User: The surface to cover here is mostly one lysine-rich helix, flanked by strands and loops, on a DUF943 family protein from Enterobacterales. The binder is a small helical protein.
Target: MKIIAVYSDGSYADVLVKNFPLTDNSKIKWWQKNIPMMKKRFNVPEPSENGVFHVSFWNFDDGYKPAGKEDLLCFNQMKSEVRCVEKKKLMEVKKNKNGEVSILTDDAYVLSKKSTFIKRE
Starting binder: MEEMYEEIKWYLGLMGLDKELQREILAYFRRNPRLGERFYQAFENMEGEELLEIRSRTIEAVEAERQARRRR

Co-folded model of the target and the binder:
Amino acid sequence: MKIIAVYSDGSYADVLVKNFPLTDNSKIKWWQKNIPMMKKRFNVPEPSENGVFHVSFWNFDDGYKPAGKEDLLCFNQMKSEVRCVEKKKLMEVKKNKNGEVSILTDDAYVLSKKSTFIKRE
Amino acid sequence: MEEMYEEIKWYLGLMGLDKELQREILAYFRRNPRLGERFYQAFENMEGEELLEIRSRTIEAVEAERQARRRR
């Protein structure tokens, strides 16, 4: 697993990764173990005044592509016209204004009172 | 030393725990300063497994204290 780049804009961050963990359990464990590293190296998450944040993890499978015709995720922070990736989201970690922390993969997980992520049905 | 507890408080806020549990965990670290220091050092040194271990242990201890109070 390798972090290619981190693009943040206030309380929203996009993290480009290669070889991200495959199972939901391993994805959730990766986030929990790596919160200190993400904070110290990238200042992510950076909660808003209301405590809200979003951190999205995207598969950097095929590298950067030019902006244009397709529905791509593009990063205006780059100087190049080759500044977009396919919208292959692997995981999103968010905290809402009520303080609820959740992780979205193909399934949704909510952080319980005992600090474990439980699948929302 | 106040800086240490402010960073711990920030991290606990990411956990989505109810605010009373967060306050009790902080109070537990103040009563058990060696454990609180271990937690802070784990965060500072990016030792994610140690951080999670101490968090889980502390939550269990706080929940046990809550139950003991309810059974009186």
What does the binder hold on to before anything changes?

Advisor: Its first helix lies along target Lys39, Ile35, Pro45 and Phe53, with the backbone of binder Gly13 hydrogen-bonded to target Lys95. Further along, binder Phe43 and Met46 cover target Pro36 and Lys40, while Glu44 and Glu49 form salt bridges with target Lys40 and Lys33. Binder Leu51 and Leu52 pack nearby, and Leu17 and Arg55 reach target Ser115. Structures and binding effects alike are a prediction model's reasonable guesses; nothing here is measured. Each step is compared with the running best, the strongest predicted design so far.

User: Start with p.Trp10Leu plus p.Leu52Lys. Trp10 packs on target Lys39, and Leu52 on target Gln32 and Lys33. Is this variant predicted to bind the target worse?

Advisor: Yes, worse, so the starting design stays the running best. The model settles on no reliable placement for the variant, so its new contacts can't be read. One plausible factor is Lys52, which brings positive charge towards target Lys33, but the pair can't be separated.

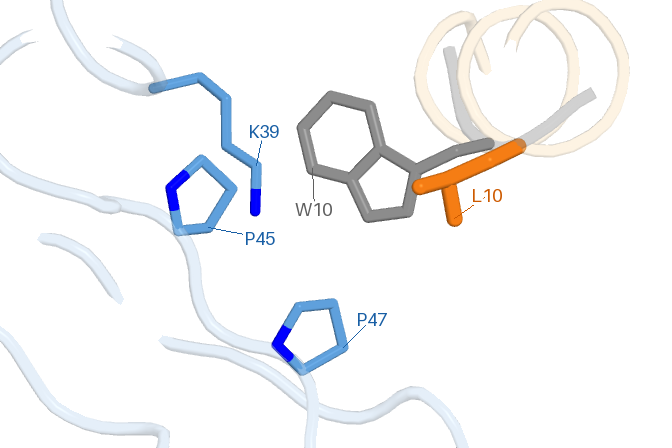
Close-up of p.Trp10Leu laid onto the earlier design's pose, with the old side chain gray, the new one orange and target Lys39, Pro45 and Pro47 blue. Here and below, any dashes link polar atoms that lie close in one sampled model; the description keeps to bonds found in a majority of the models.

User: Next, p.Gly48Gln with p.Glu49Trp. Gly48 only grazes target Lys33; Glu49 packs on that lysine and forms a salt bridge with it. Label this variant as a predicted gain, loss or neutral.

Advisor: Loss, by prediction; the running best is unchanged. The modelled position is again too uncertain to list contacts. Tryptophan carries no charge, so it can't replace the salt bridge to target Lys33, which may contribute to the drop. The replacement at Gly48 could matter too.

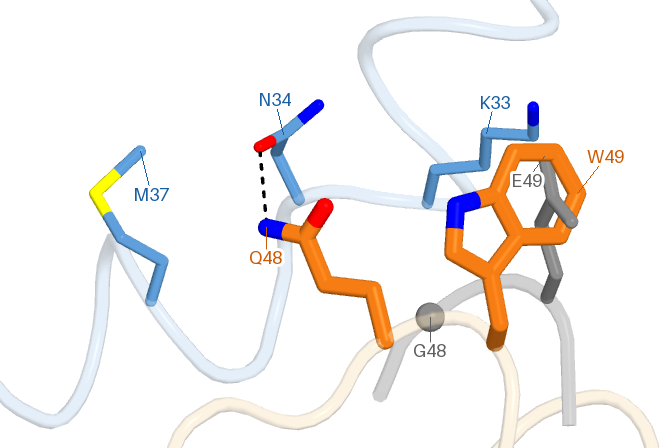
Close-up of p.Gly48Gln and p.Glu49Trp beside target Lys33, Asn34 and Met37.

User: Take p.Gly48Pro alone, then. The glycine sits in the fourth helix, just brushing target Lys33. Is it a predicted improvement in binding?

Advisor: No, a predicted regression, and the glycine stays. No dependable docked arrangement emerges. Proline tends to disturb helices, so the likely problem is the binder's own shape rather than a lost contact. With a single replacement, the drop belongs to this position.

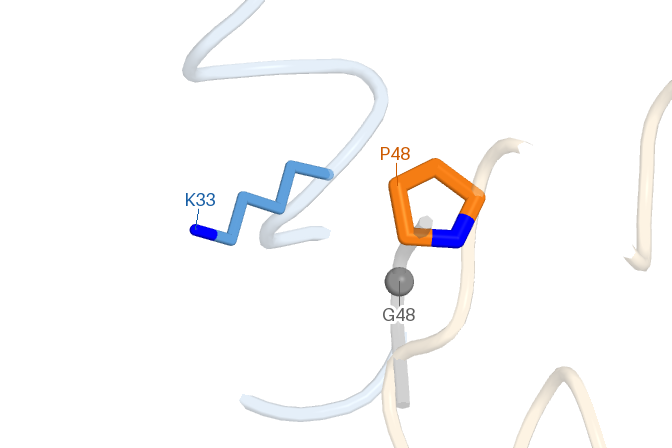
Close-up of p.Gly48Pro near target Lys33.

User: What about p.Phe43Arg together with p.Leu52Gln? Phe43 packs on target Pro36, Lys39 and Lys40, and Leu52 on target Gln32 and Lys33. Is predicted binding gained or reduced?

Advisor: Reduced, according to the prediction, so neither replacement is kept. The new contacts remain unresolved. Arg43 would put a positive charge among target lysines, a plausible source of repulsion, though Gln52 may share the blame.

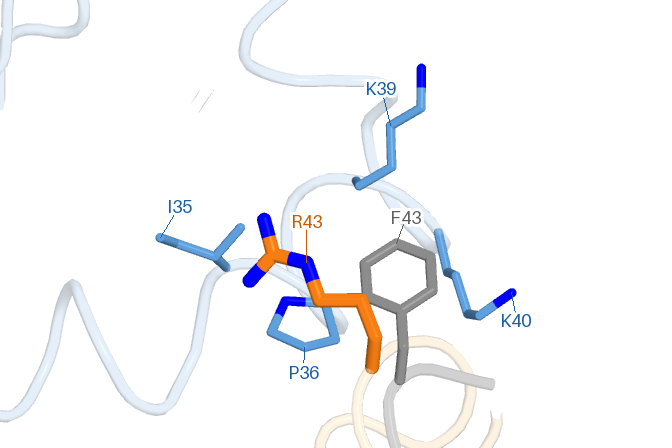
Close-up of p.Phe43Arg laid onto the earlier design's pose, with target Ile35, Pro36, Lys39 and Lys40.

User: Now p.Gly48Val and p.Arg55Glu. Gly48 has that light touch on target Lys33, while Arg55 packs on target Ser115 and hydrogen-bonds to it. Is the variant expected to bind worse?

Advisor: Yes, worse in the model's view; the starting design still leads. The pose is too unsure to show what Val48 or Glu55 touches, so the contacts don't explain the result or divide it between the two.

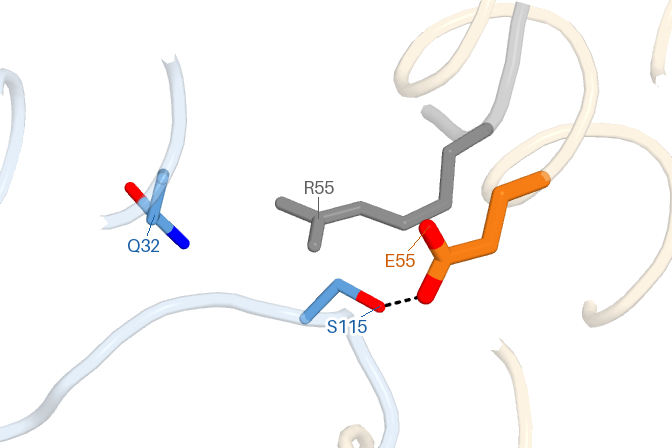
Close-up of p.Arg55Glu, with target Gln32 and Ser115.

User: Consider p.Asp18Glu with p.Ser56Leu. Asp18 lies at the edge, lightly touching target Lys113, and Ser56 has no lasting contact with the target. Gain, loss or neutral, as predicted?

Advisor: A predicted gain, and both replacements carry forward into a new running best. Yet neither Glu18 nor Leu56 holds a steady contact with the target. The interface doesn't account for the improvement, and the pair leaves the credit undivided.

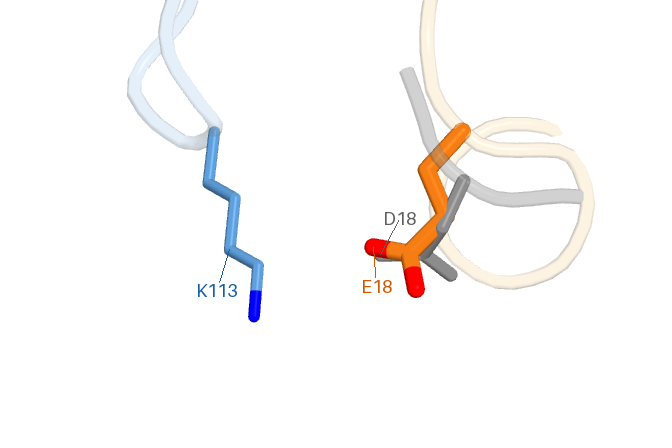
Close-up of p.Asp18Glu, with target Lys113.

User: On that design, try p.Tyr11His and p.Ile59Ala. Tyr11 packs on target Ile35; Ile59 packs on target Lys114 and Ser115. Does this represent a predicted improvement?

Advisor: No, a predicted regression, so Tyr11 and Ile59 remain. His11 loses its steady hold on the target, and Ala59 only skims Lys114 and Ser115. Binder Phe43 picks up target Ile35, but binder Leu14 lets go of target Phe53. Smaller side chains giving up packing is a likely reason.

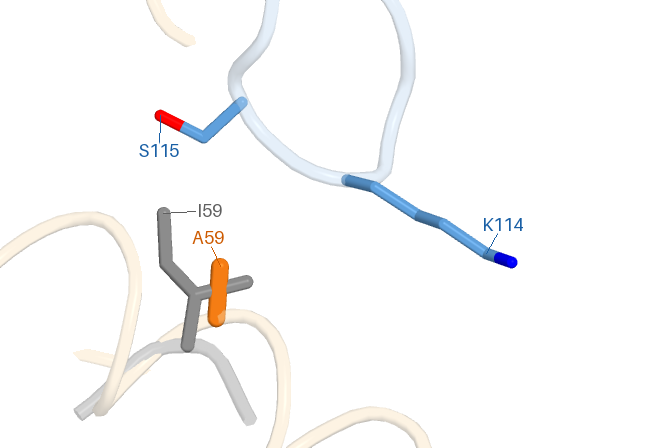
Close-up of p.Ile59Ala, with target Lys114 and Ser115.

User: And p.Leu17Ile with p.Met46Phe? Leu17 packs on target Ser115, and Met46 on target Pro36, Met37 and Lys40. Is binding gained or reduced in the prediction?

Advisor: Reduced, and by a large margin as modelled; neither replacement is kept. No trustworthy set of new contacts comes out. Phenylalanine is more rigid than methionine and may suit this patch less well, but Ile17 changes at the same time, so that remains a guess.

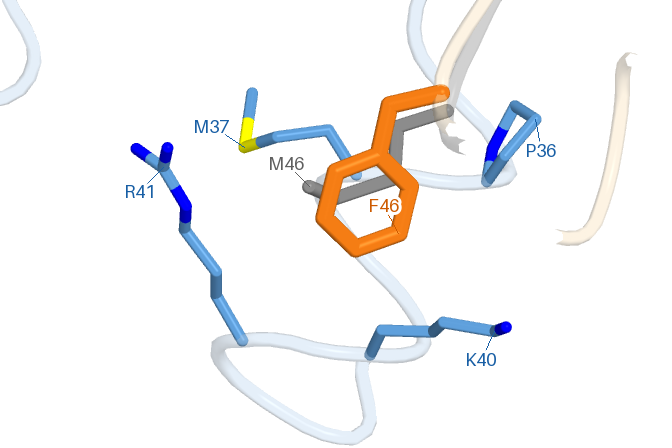
Close-up of p.Met46Phe, with target Pro36, Met37, Lys40 and Arg41.

User: Put p.Tyr11His with p.Glu44Asn instead. Tyr11 packs on target Ile35, and Glu44 has a salt bridge with target Lys40. Would this pair be predicted to bind worse?

Advisor: Yes, far worse by prediction, leaving the running best as it was. The variant's placement is unclear. Asparagine has no charge to pair with target Lys40, which probably hurts. His11 has now fallen short with two different partners, though never tested alone.

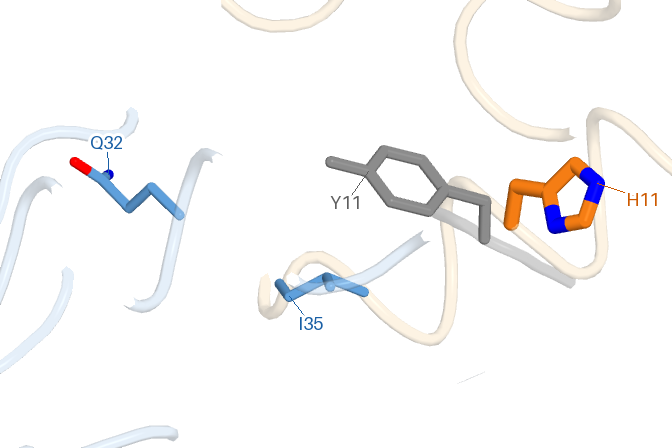
Close-up of p.Tyr11His laid onto the earlier design's pose, with target Gln32 and Ile35.

User: Return to position 10 with p.Trp10Glu alone. The tryptophan packs on target Lys39. Label the predicted effect as gain, loss or neutral.

Advisor: Gain, and a large one in the prediction; Glu10 joins the running best. It forms a salt bridge with target Lys39, so matching opposite charges is the likely benefit. Nearby, binder Tyr11 trades packing on target Ile35 for a hydrogen bond to Lys40, Leu14 trades Phe53 for Lys39, and Phe43 gains Ile35. Binder Arg55 loses its hydrogen bond to target Ser115.

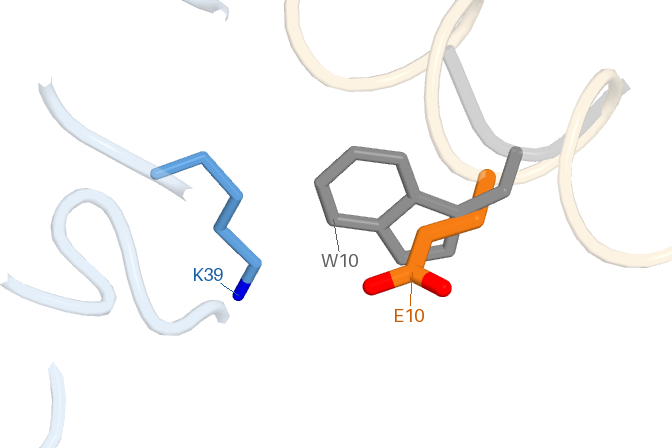
Close-up of p.Trp10Glu, with target Lys39.

User: From there, p.Glu10Met and p.Glu49Ala. Glu10 and Glu49 form salt bridges with target Lys39 and Lys33 respectively. Is the pair a predicted improvement?

Advisor: No, a predicted regression; both glutamates stay. Met10 still packs on target Lys39, but Ala49 has no steady contact. Binder Arg55 regains its hydrogen bond to target Ser115, while Tyr11 loses its hydrogen bond to Lys40 and Glu44 its packing there. Removing two negative charges that face lysines is the likely cost.

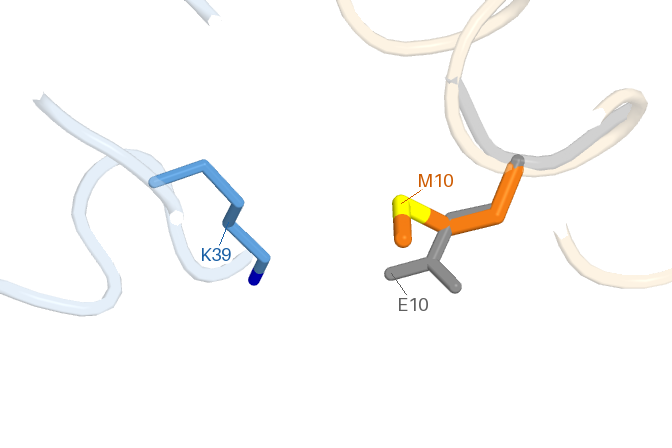
Close-up of p.Glu10Met, with target Lys39.

User: Next come p.Phe43Tyr and p.Ile59Gln. Phe43 packs on target Ile35, Pro36 and Lys39, and Ile59 barely meets target Ser115. Is predicted binding gained or reduced?

Advisor: Gained, by prediction, and both replacements enter the running best. Tyr43 packs on target Pro36 and Lys40, while Gln59 hydrogen-bonds to Ser115. Binder Glu7 gains a salt bridge with target Lys40, and Tyr11 packs on Ile35 again. In exchange, the Glu10–Lys39 salt bridge, Tyr11's hydrogen bond to Lys40 and Glu44's packing there disappear. Gln59's polar match with serine may help, but the gain belongs to the pair.

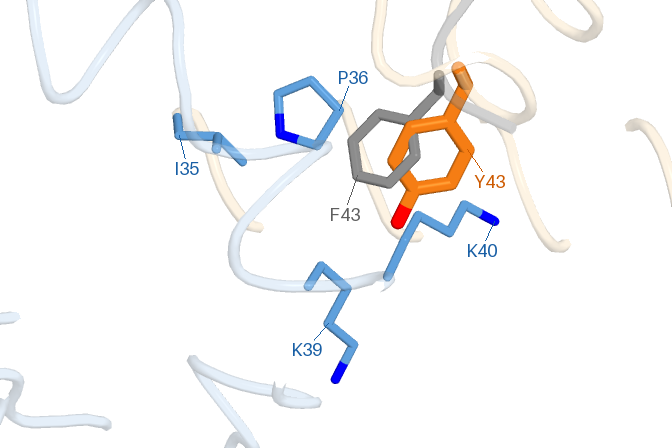
Close-up of p.Phe43Tyr, with target Ile35, Pro36, Lys39 and Lys40.

User: Now p.Gly13Phe with p.Arg55His. Gly13's backbone hydrogen-bonds to target Lys95; Arg55 only lightly meets Lys114 and Ser115. Is the variant predicted to bind the target worse?

Advisor: Yes, worse as predicted, so neither is retained. Phe13 keeps the backbone bond and adds packing on target Pro47, Gly51 and Lys95. His55 hydrogen-bonds to Ser115, and binder Met15 reaches Ile35, though Leu52 loses Gln32. These added contacts don't explain the decline.

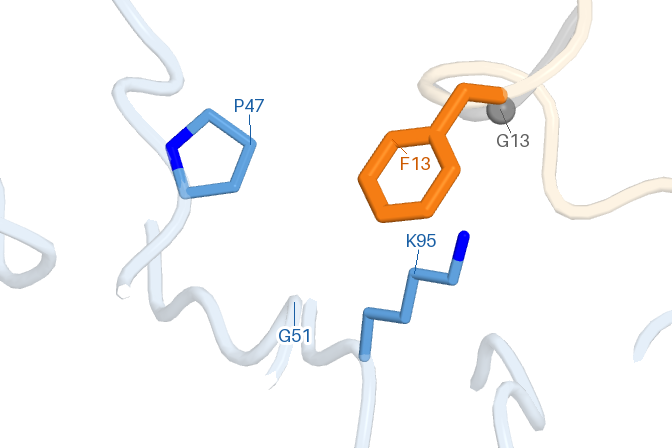
Close-up of p.Gly13Phe, with target Pro47, Gly51 and Lys95.

User: Try p.Leu14Ile and p.Leu52Phe. Leu14 packs on target Ile35, Lys39, Pro45, Pro47 and Phe53; Leu52 packs on Gln32 and Lys33. Gain, loss or neutral in the prediction?

Advisor: Loss, a large predicted one; both leucines stay. Ile14 keeps most of its contacts but misses target Pro47. Phe52 merely brushes Gln32 and loses Lys33. Binder Glu10 regains its salt bridge with target Lys39, evidently without making up the deficit. Poorer packing is a reasonable inference, but the two positions can't be ranked.

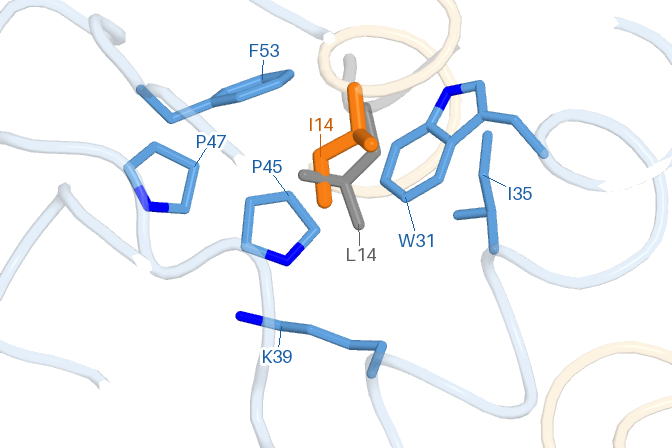
Close-up of p.Leu14Ile, with target Trp31, Ile35, Lys39, Pro45, Pro47 and Phe53.

User: Keep Leu14, then, and combine p.Leu52Phe with p.Arg55His. Leu52 packs on target Gln32 and Lys33, while Arg55 lightly touches Lys114 and Ser115. Is that a predicted improvement?

Advisor: No, a predicted regression, and the running best holds. Phe52 packs on target Gln32 but not Lys33, and His55 retains only a faint touch on Ser115. The lost contacts fit the weaker prediction, without showing which replacement matters more.

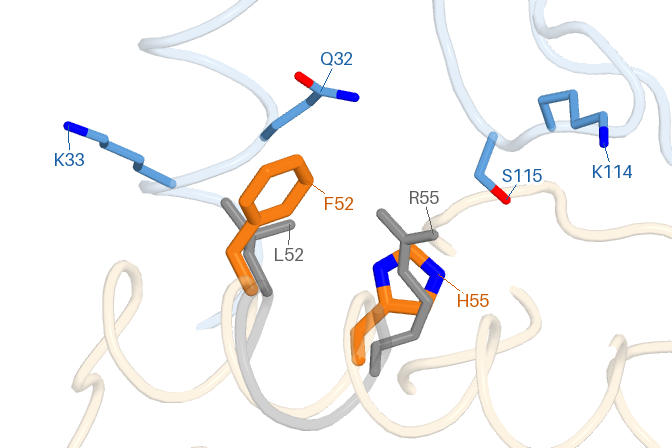
Close-up of p.Leu52Phe and p.Arg55His, with target Gln32, Lys33, Lys114 and Ser115.

User: What does p.Glu53Asp do? Glu53 has no steady contact with the target. Is binding gained or reduced, as modelled?

Advisor: Neither; predicted binding is about the same, and Glu53 is kept. Asp53 also makes no steady contact. The charge is preserved away from the interface, so a small effect is unsurprising.

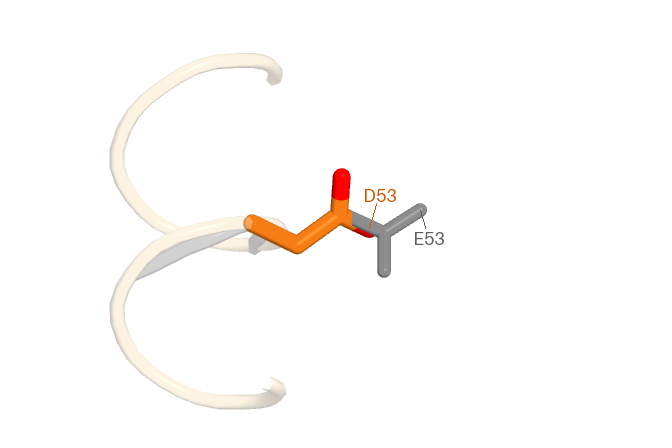
Close-up of p.Glu53Asp, with no target residue close enough to be drawn.

User: And p.Glu49Asp alone? Glu49 packs on target Lys33 and forms a salt bridge with it. Is the shorter acid predicted to bind worse?

Advisor: No, about equally in the prediction, so the running best is unchanged. Asp49 keeps both the packing and the salt bridge with target Lys33. Retaining the negative charge probably explains why the shorter side chain is tolerated.

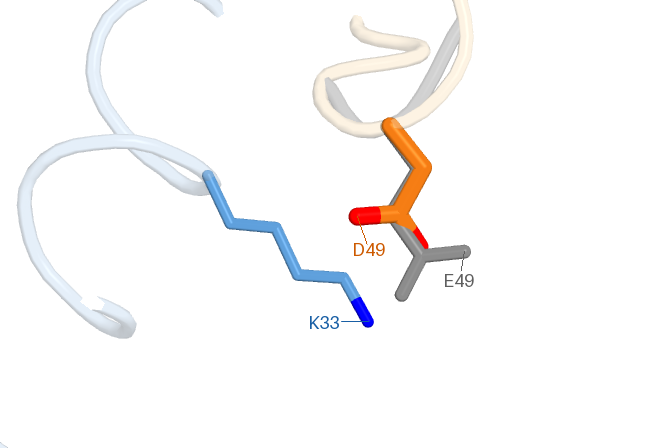
Close-up of p.Glu49Asp, with target Lys33.

User: Which design stands as the overall best, and what does this target want from a binder?

Advisor: The overall best combines p.Trp10Glu, p.Asp18Glu, p.Phe43Tyr, p.Ser56Leu and p.Ile59Gln, and is predicted to bind far better than the start.
Final binder: MEEMYEEIKEYLGLMGLEKELQREILAYFRRNPRLGERFYQAYENMEGEELLEIRLRTQEAVEAERQARRRR

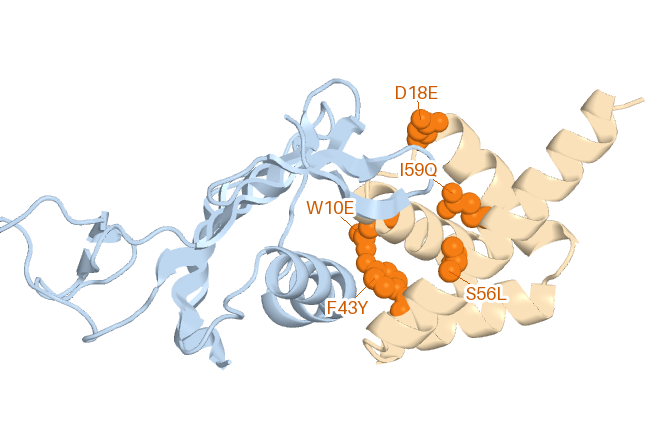
The whole final complex, with the target pale blue, the binder pale orange and the side chains that differ from the start shown as orange spheres.

The predictions favor negative charge facing the target's lysines. Glu10 has the clearest support, since its replacement of tryptophan was tested alone; it remains packed on Lys39 in the final model even without the salt bridge. At position 49, either acid serves against Lys33. Glu7 and Glu44 both pair with Lys40.

Between those charges, the binder needs well-fitted packing: Tyr11 on target Ile35, Leu14 across Ile35 and the Pro45–Phe53 region, Tyr43 and Met46 over Pro36 and Lys40, Leu51 on Pro36, and Leu52 on Gln32 and Lys33. Every replacement tried at Leu52 accompanies a predicted loss, but always with a partner. Gln59 offers a polar contact to Ser115, and Gly13 a backbone bond to Lys95.

The predictions advise against proline at Gly48. More tentatively, because the edits came in pairs, they also disfavor positive charge at positions 43 and 52, histidine at 11, and loss of the acids at 44 and 49. Extra contacts alone are no guarantee, as Phe13 with His55 shows. The benefit of Glu18 with Leu56 remains unexplained, so it makes a poor general rule.